# Thioredoxin and a Helical Minibinder: Reading an Interface Residue by Residue

The target is thioredoxin from an unclassified Pseudomonas; the sequence shown may be one domain of it.

Target sequence: MPLIPVHGLSDLRELLESTRRQHPSLLLVGSQQWPPCVELQPKIALLATVLPEIRFYAFNVDDYEEDFLHIPLMELFSARQIKYLPSQVLLPCNGEARVISTANVQEIEQELADMH

Starting binder, a minibinder of 93 residues: MSLSEENKKKATKKIVELFKKEIEKKVDPKEAEKYDIFLTFLEIKLMAAKNSDEMEIVLRIASKLLRKMMKELSEEDAEELVEEAIDLIKEYE

Here is the predicted structure of the unmutated complex.
Amino acid sequence: MPLIPVHGLSDLRELLESTRRQHPSLLLVGSQQWPPCVELQPKIALLATVLPEIRFYAFNVDDYEEDFLHIPLMELFSARQIKYLPSQVLLPCNGEARVISTANVQEIEQELADMH
Amino acid sequence: MSLSEENKKKATKKIVELFKKEIEKKVDPKEAEKYDIFLTFLEIKLMAAKNSDEMEIVLRIASKLLRKMMKELSEEDAEELVEEAIDLIKEYE
């Protein structure tokens, strides 16, 4: 099952800044130019098929290569503590977004299990 | 096109460290963390470059971007940073 793509900084910002959501969610932040991201994505897609109660989103930084590194994107990432790729952003139904930066799907699965 | 993937990886690691050290000279450690995502993108773009000429293009763009993001970095220091990074590429060719 494919992840739900997030298109545009406005939608990304809203997703990251909201503290109330209808579904517990995970946002996968990555690049198709970066092998750890490419290797992780199908594992997360599989996880999405077995956890239907969780909304899985994907944001591809490659879409924002207008000036090599899109400054507003980098400022948003810095403000939200997204420092490395791949990163996962846990989005509980109620509460602040929390960033984890791992390529280990078992750690991601445990974090999702602990998310309320 | 004389740069092997292994040597490109080595040069990239040194270049990212060089940029990180320059950032750390200009701002305190907490402020320097703002640039971790920039360093991540730099690494990714250097590794995606097909040859040393493309790596140099990446470095020149990255230097200009860093100047826009970091007012503490002068044009002279940014040019020196790029020249040092290009020298690192040549060491691995």

Every structure and every effect on binding described here was computed by a structure prediction model; none was measured in a laboratory.

## The K83 edge and the L69 patch

The first candidate carried E33H, I37V and I44T, all on the binder's helix 2. In the starting design, E33 formed a salt bridge with the target's K83, I37 packed against the target's M74, F77 and K83, and I44 lay against its Q33, W34 and L85. Predicted affinity decreased sharply, and the starting design was kept. The model no longer settled on a reliable placement for the binder, so there are no new contacts to read. One likely factor is that histidine cannot offer K83 the firm negative charge that glutamate does, but the three replacements were not separated.

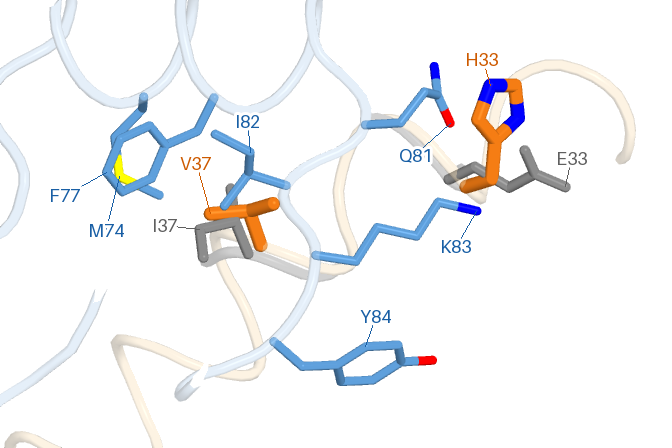
Close-up of I37V and E33H, with the old side chains in gray, the new ones in orange and the target's M74, F77, Q81, I82, K83 and Y84 in blue. Only one of the repeated predictions is pictured each time, with dashes for its possible hydrogen bonds; a bond that most other predictions lack is treated as absent in the text.

L65V was a single replacement on the binder's helix 3, where L65 packed on the target's F68, L69, I71 and M74. The candidate scored above the starting design in predicted affinity, and V65 was carried forward. The shorter valine kept L69 and I71 but gave up F68 and M74. Nearby, the binder's A62 drew away from F68 while its F41 reached the target's L73. The contacts alone do not explain the gain.

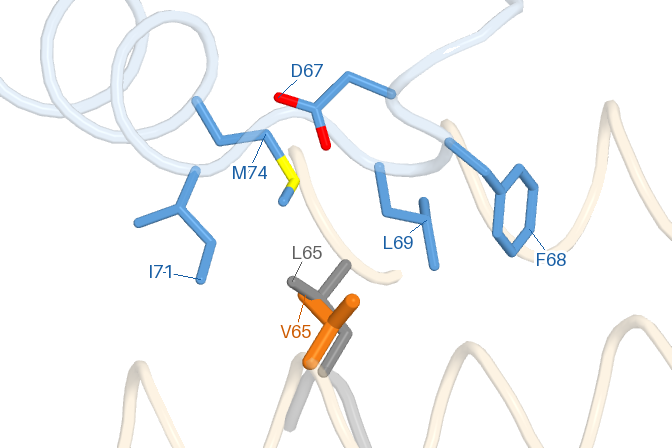
Close-up of L65V with the target's D67, F68, L69, I71 and M74.

The following candidate combined I37D, T40L and A48S on helix 2. I37 still sat on the target's M74, F77 and K83. The side chain of T40 hydrogen-bonded to the backbone of K83 and packed on Y84 and L85, while A48 only grazed Q33. The combination was expected to hurt binding severely, so the best design so far stayed in place. Again the model gave no trustworthy pose. A charged aspartate probably suits the greasy surface of M74 and F77 poorly, even with K83 close by, though the other two replacements may have contributed.

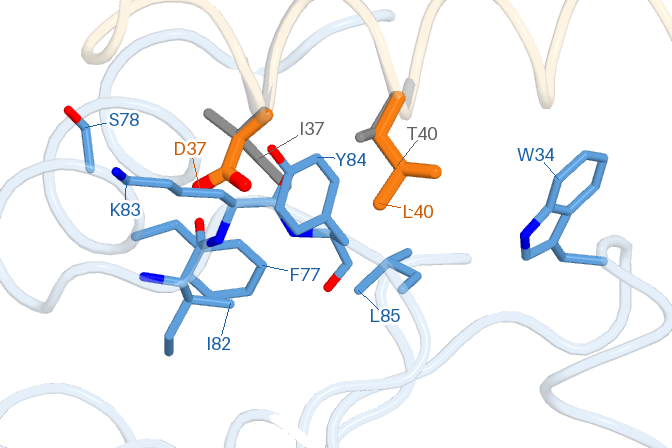
Close-up of I37D and T40L, laid onto the earlier design's pose, with the target's W34, F77, S78, I82, K83, Y84 and L85.

A62F, V65T and V82A were then made together. On helix 3, A62 made only slight contact with the target's L69, and V65 packed on L69 and I71. V82, on helix 4, had no steady contact with the target. Predicted affinity increased, and all three replacements were carried forward. F62 now packed firmly on L69, T65 held the same neighbors as V65, and A82 remained clear of the target. The binder's I61 also gained L69, while its F41 exchanged L69 and L73 for F68. The larger aromatic surface of F62 is a plausible source of the gain, but this candidate cannot prove it.

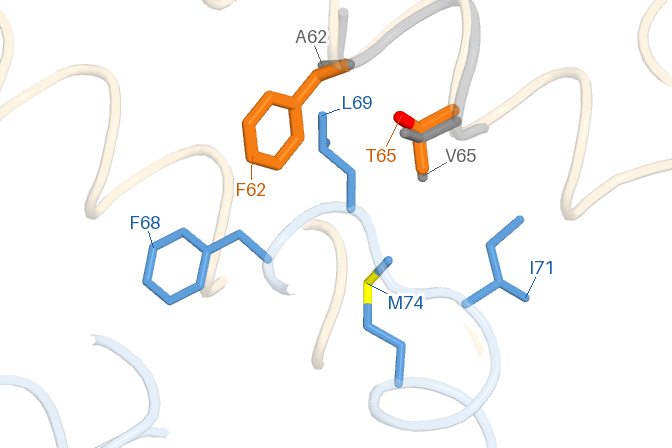
Close-up of V65T and A62F with the target's F68, L69, I71 and M74.

I37W, K45V and A48Q returned the changes to helix 2. I37 packed on the target's M74, F77 and K83; K45 made a salt bridge with E65 and lay on F68; A48 touched Q33. This candidate scored far below the best design so far in predicted affinity and was set aside. No dependable pose emerged. Valine cannot replace lysine's positive charge opposite E65, which may be part of the reason, as may the bulk of tryptophan at position 37.

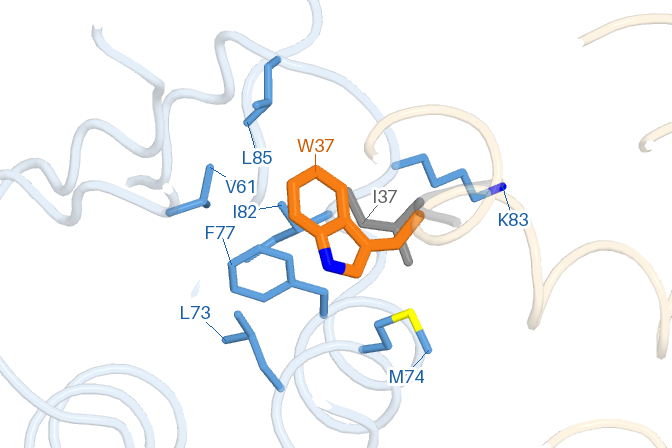
Close-up of I37W with the target's V61, L73, M74, F77, I82, K83 and L85.

With F38V, I61V and T65L, the changes spanned both helices. F38 packed on the target's M74, I61 on L69, and T65 on L69 and I71. The trio was expected to hurt binding, by a clear but not drastic margin, and was not adopted. V61 and L65 kept the contacts of the residues they replaced, but V38 scarcely met M74, and the binder's I44 lost Q33. The smaller side chain at position 38 probably covered M74 less well.

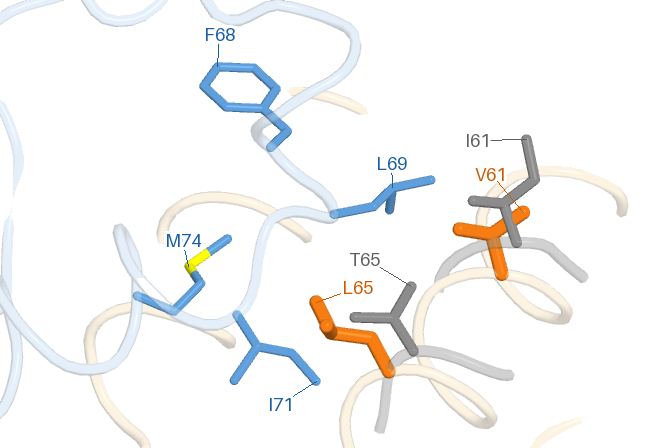
Close-up of T65L and I61V with the target's F68, L69, I71 and M74.

## The middle of helix 2 and its neighbor, helix 3

K34A, F41H and E43I came next. K34 used its backbone to hydrogen-bond to the target's S78, F41 was surrounded by V61, F68, M74 and F77, and E43 packed on W34. Predicted affinity fell a long way, leaving the best design so far unchanged. A34 retained the backbone bond and I43 still met W34. H41, however, touched only L69 and M74, missing V61, F68 and F77. Histidine is smaller and more polar than phenylalanine, so it was probably a poorer match for this hydrophobic pocket.

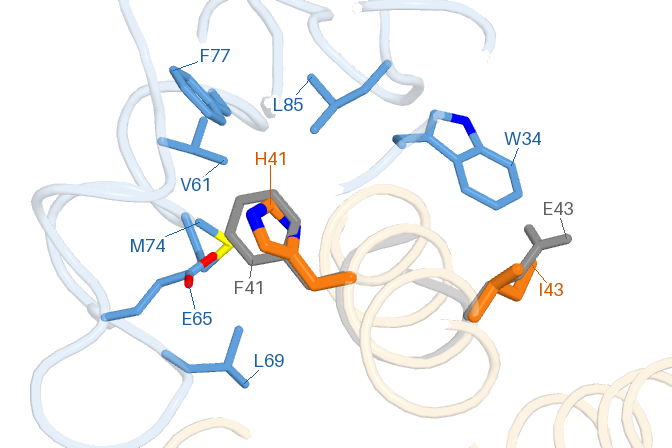
Close-up of F41H and E43I with the target's W34, V61, E65, L69, M74, F77 and L85.

T40N was tried alone. T40's side chain hydrogen-bonded to the backbone of the target's K83 and packed on Y84 and L85. Predicted affinity was about the same, and T40 was retained. N40 packed on Y84 and its side chain hydrogen-bonded to the backbone of L85 instead. The binder's I37 gained a backbone-to-backbone hydrogen bond with K83, while F41 lost F68. Both residues are polar and can hydrogen-bond, which may be why the exchange was nearly neutral.

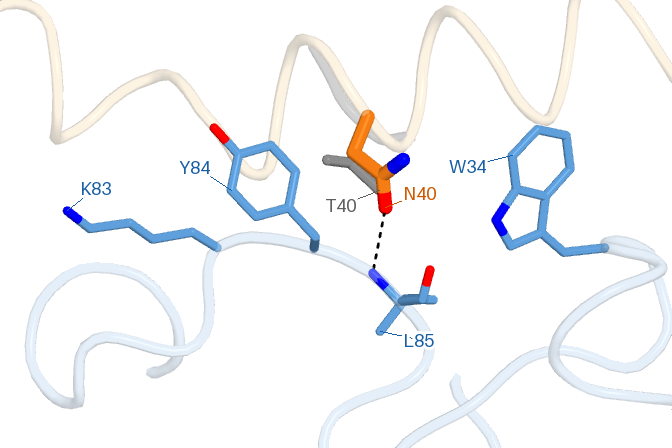
Close-up of T40N with the target's W34, K83, Y84 and L85.

F62L, also made alone, tested the helix 3 residue that packed on the target's L69. It scored below the best design so far in predicted affinity, and F62 stayed. L62 still packed on L69, though the binder's I44 lost its contact with Q33. Leucine lacks the broad aromatic ring of phenylalanine and probably covered L69 less completely.

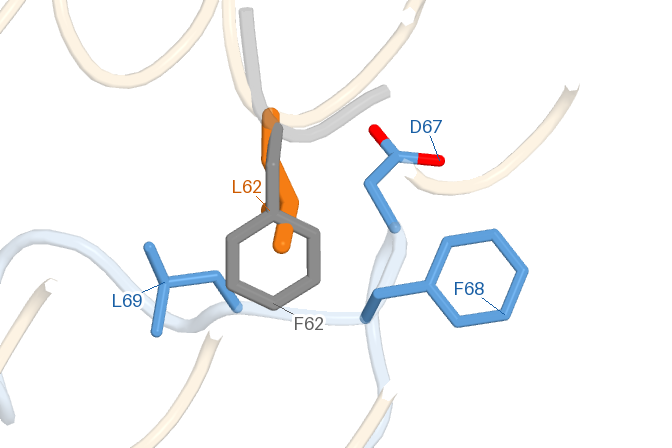
Close-up of F62L with the target's D67, F68 and L69.

I44M, M47Q and A82V formed another group. I44 packed on the target's Q33, W34, F68 and L85, M47 packed on W34, and A82 had no steady target contact. The group was expected to hurt binding, and none of it was carried forward. M44 kept W34 and L85 and reached S31, but lost Q33 and F68. Q47 still lay on W34, and V82 touched nothing on the target. The longer, more flexible methionine may have filled the space at position 44 less well than isoleucine, though M47Q may also have mattered.

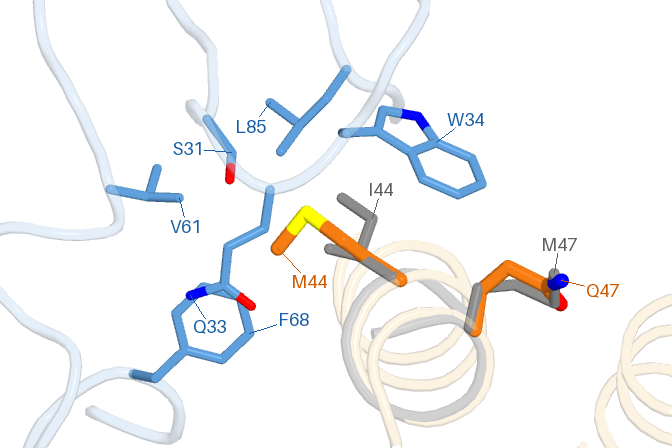
Close-up of I44M and M47Q with the target's S31, Q33, W34, V61, F68 and L85.

F41Q, F62A and T65V changed three residues that faced the target together. F41 packed on its V61, F68, M74 and F77, F62 on L69, and T65 on L69 and I71. Predicted affinity decreased, and the best design so far was kept. Q41 met F68 and L69, A62 met F68, and V65 met F68 and I71; the binder's I61 also lost L69. Polar glutamine probably suited the hydrophobic pocket less well than phenylalanine, but the loss cannot be assigned to one position.

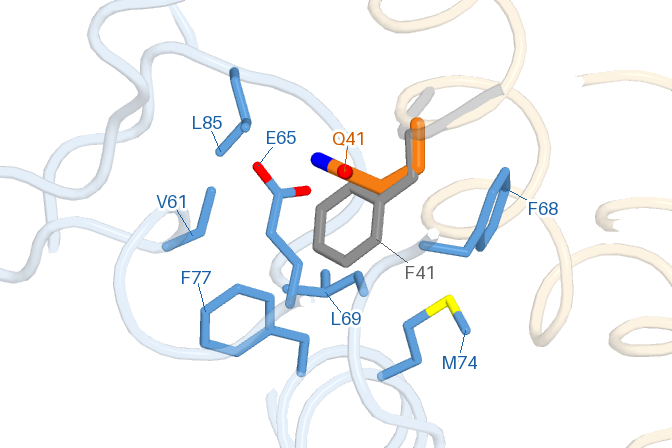
Close-up of F41Q with the target's V61, E65, F68, L69, M74, F77 and L85.

## The turn at Y84 and the loop at D67

T40N appeared again, now with I61A and E72K. T40 had its side-chain bond to the backbone of the target's K83 and packed on Y84 and L85. I61 packed on L69, and E72, in a binder loop, had no steady target contact. The candidate scored above the best design so far in predicted affinity, and all three replacements were carried forward. N40 packed on Y84 and bonded through its side chain to the backbone of L85, A61 only brushed L69, and K72 remained free of the target. The binder's I37 gained Y84 and a backbone-to-backbone bond with K83, while K45 formed a salt bridge with D67. That pairing of opposite charges may have helped. T40N alone had been neutral, so the gain needed at least one of its partners, but the contacts do not show which.

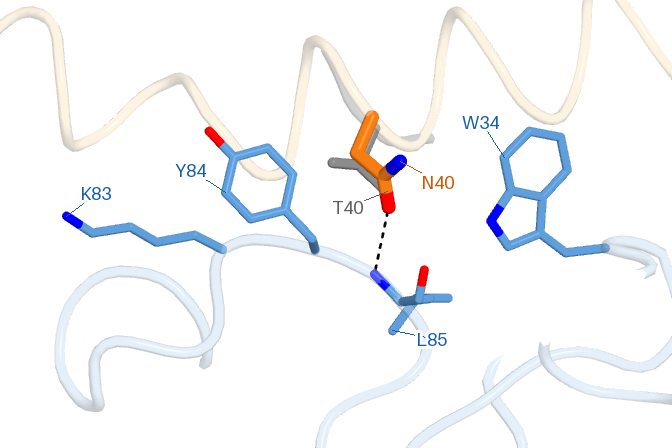
Close-up of T40N with the target's W34, K83, Y84 and L85.

D36T, I44V and M69N were the replacements in another candidate. D36 packed on the target's K83, I44 on Q33, W34, F68 and L85, and M69, on helix 3, on I71 and M74. Predicted affinity dropped heavily, and the design was left as it was. T36 touched K83 and Y84, and N69 kept its neighbors, but V44 lost F68 and L85. The backbone bond from K34 to S78 disappeared too. Valine's smaller size may account for the contacts lost at position 44; the share of each replacement in the overall drop is unknown.

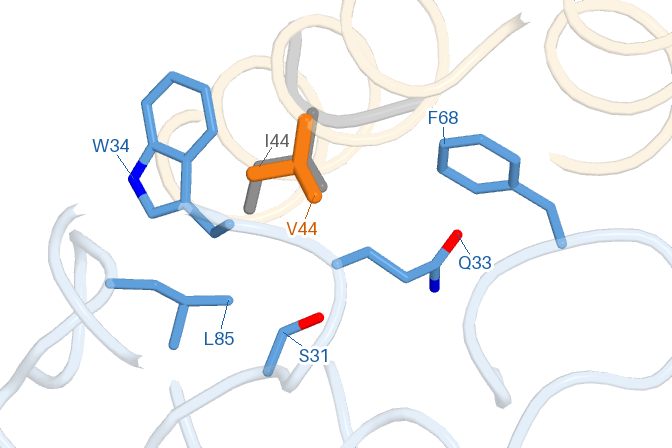
Close-up of I44V with the target's S31, Q33, W34, F68 and L85.

## Away from the contact, and at S78

L3I altered a loop residue that had no steady contact with the target. Predicted affinity hardly moved, and L3 was retained. I3 made no steady contact either, which fits the flat result.

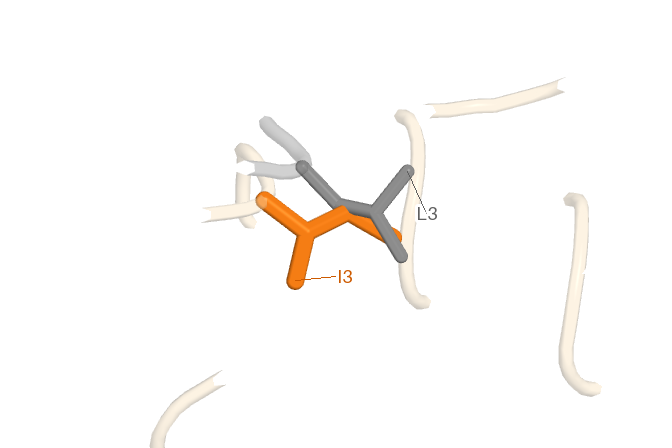
Close-up of L3I, where no target residue is close enough to be drawn.

K34R altered the helix 2 residue whose backbone hydrogen-bonded to the target's S78. This candidate scored level with the best design so far in predicted affinity, and K34 was kept. R34 made the same backbone bond. Since that bond does not use the side chain, and both residues are positively charged, little change is unsurprising.

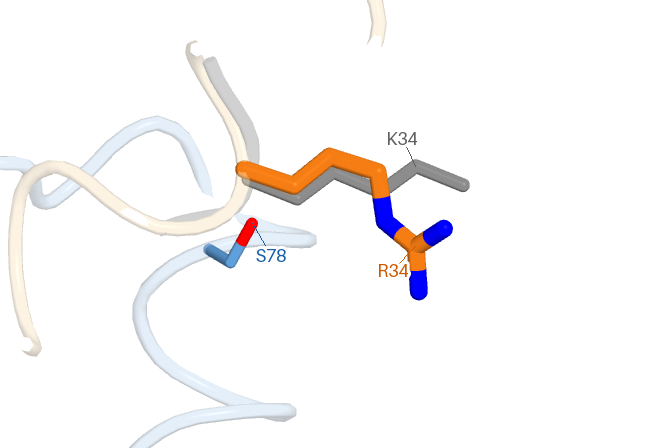
Close-up of K34R with the target's S78.

## The pocket around F41 and the W34 side

I37M, F41D and M69W were combined. I37 packed on the target's M74, F77, K83 and Y84 and shared a backbone-to-backbone bond with K83. F41 lay among V61, F68, M74, F77 and L85, and M69 packed on I71 and M74. The combination was expected to hurt binding badly and was rejected. M37 touched more of the loop, including I82 and L85, and W69 added a hydrogen bond to E75. D41, though, packed only on L69 and sat near E65, and the binder's K45 lost its salt bridge with D67. The like charges of D41 and E65 probably repelled each other.

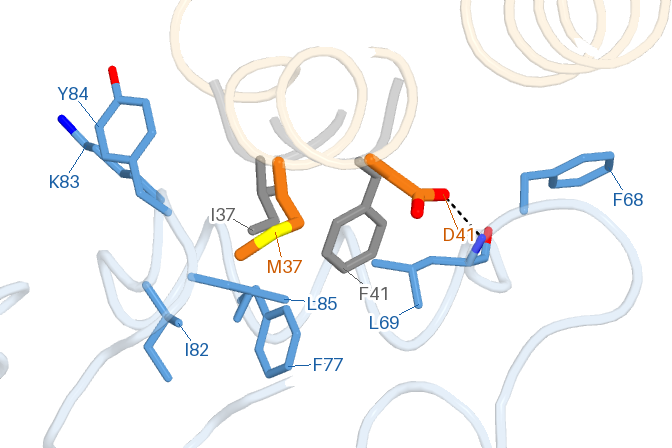
Close-up of I37M and F41D with the target's F68, L69, F77, I82, K83, Y84 and L85.

F41R then changed the same pocket residue by itself, starting from the same contacts with the target's V61, F68, M74, F77 and L85. Predicted affinity was far lower, so F41 remained. R41 packed only on V61. The binder's I44 lost F68, and K45 shifted its salt bridge from D67 to E65. A charged arginine is probably a poor substitute for an aromatic ring among hydrophobic neighbors.

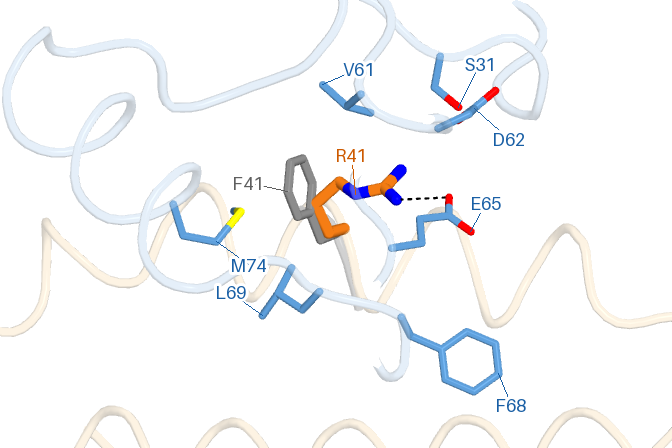
Close-up of F41R with the target's S31, V61, D62, E65, F68, L69 and M74.

E33A, I44M and F62Y were made together. E33 held its salt bridge with the target's K83, I44 packed on Q33, W34, F68 and L85, and F62 packed on L69. The candidate scored far below the best design so far in predicted affinity and was not adopted. A33 barely met K83, and M44 kept W34 and L85 only, while Y62 touched both F68 and L69. Uncharged alanine cannot form the salt bridge, a likely part of the loss, though the three effects remain mixed.

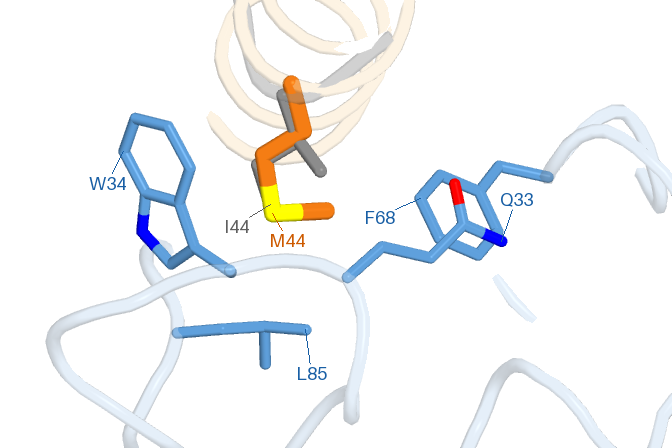
Close-up of I44M with the target's Q33, W34, F68 and L85.

## The complete interface

The overall best was the candidate that brought in T40N, I61A and E72K on top of A62F, V82A and position 65's passage from leucine through valine to threonine. Its predicted affinity was far above that of the starting design.

Final binder sequence: MSLSEENKKKATKKIVELFKKEIEKKVDPKEAEKYDIFLNFLEIKLMAAKNSDEMEIVLRAFSKTLRKMMKKLSEEDAEELAEEAIDLIKEYE

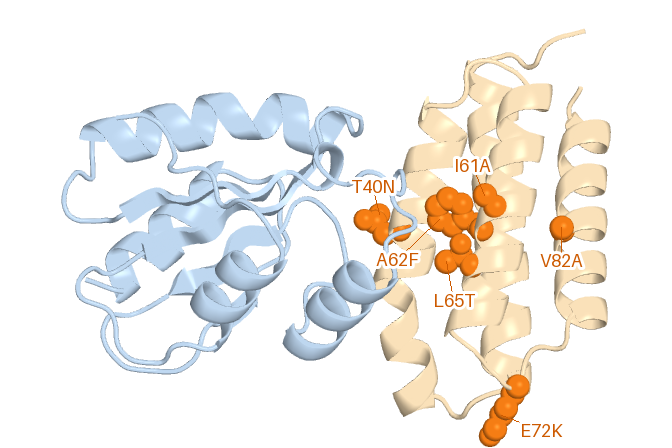
The whole final complex, with the target in pale blue, the binder in pale orange and the side chains that differ from the start as orange spheres.

## What this target wants from a binder

The predictions favor a greasy ridge on helix 2, flanked by charges. Position 41 is the clearest case: it wants phenylalanine among the target's V61, F68, M74, F77 and L85. Arginine alone was strongly unfavorable, and histidine, glutamine and aspartate all appeared in weaker candidates. Isoleucine is favored at 37, against M74 and F77, and at 44, against W34 and L85. Every alternative tried at either position came with a loss, but always in company, so those lessons are less certain. The same caution applies to keeping phenylalanine at 38 and methionine at 69, both beside M74.

On helix 3, position 62 favors phenylalanine over L69; leucine alone was worse. Position 65 favored valine over leucine, and threonine also served in the best design, but valine and threonine were never compared alone. Position 61 tolerated alanine in a successful group, without showing that alanine itself helped.

Charge should complement the target: glutamate at 33 and aspartate at 36 face K83, while lysine at 45 can pair with E65 or D67. Candidates that removed these charges were all predicted to be much weaker, though never through a single replacement. Position 40 wants a polar side chain that can hydrogen-bond to the backbone at K83 or L85, and threonine and asparagine were nearly equivalent there. At 34, lysine and arginine were interchangeable, as the bond to S78 comes from the backbone.

The main things to avoid are charged or polar groups in the F41 pocket, a negative charge near E65, and the loss of charges that answer K83, E65 and D67. Contact lists are a guide rather than a full account: L65V improved the prediction while touching less of the target.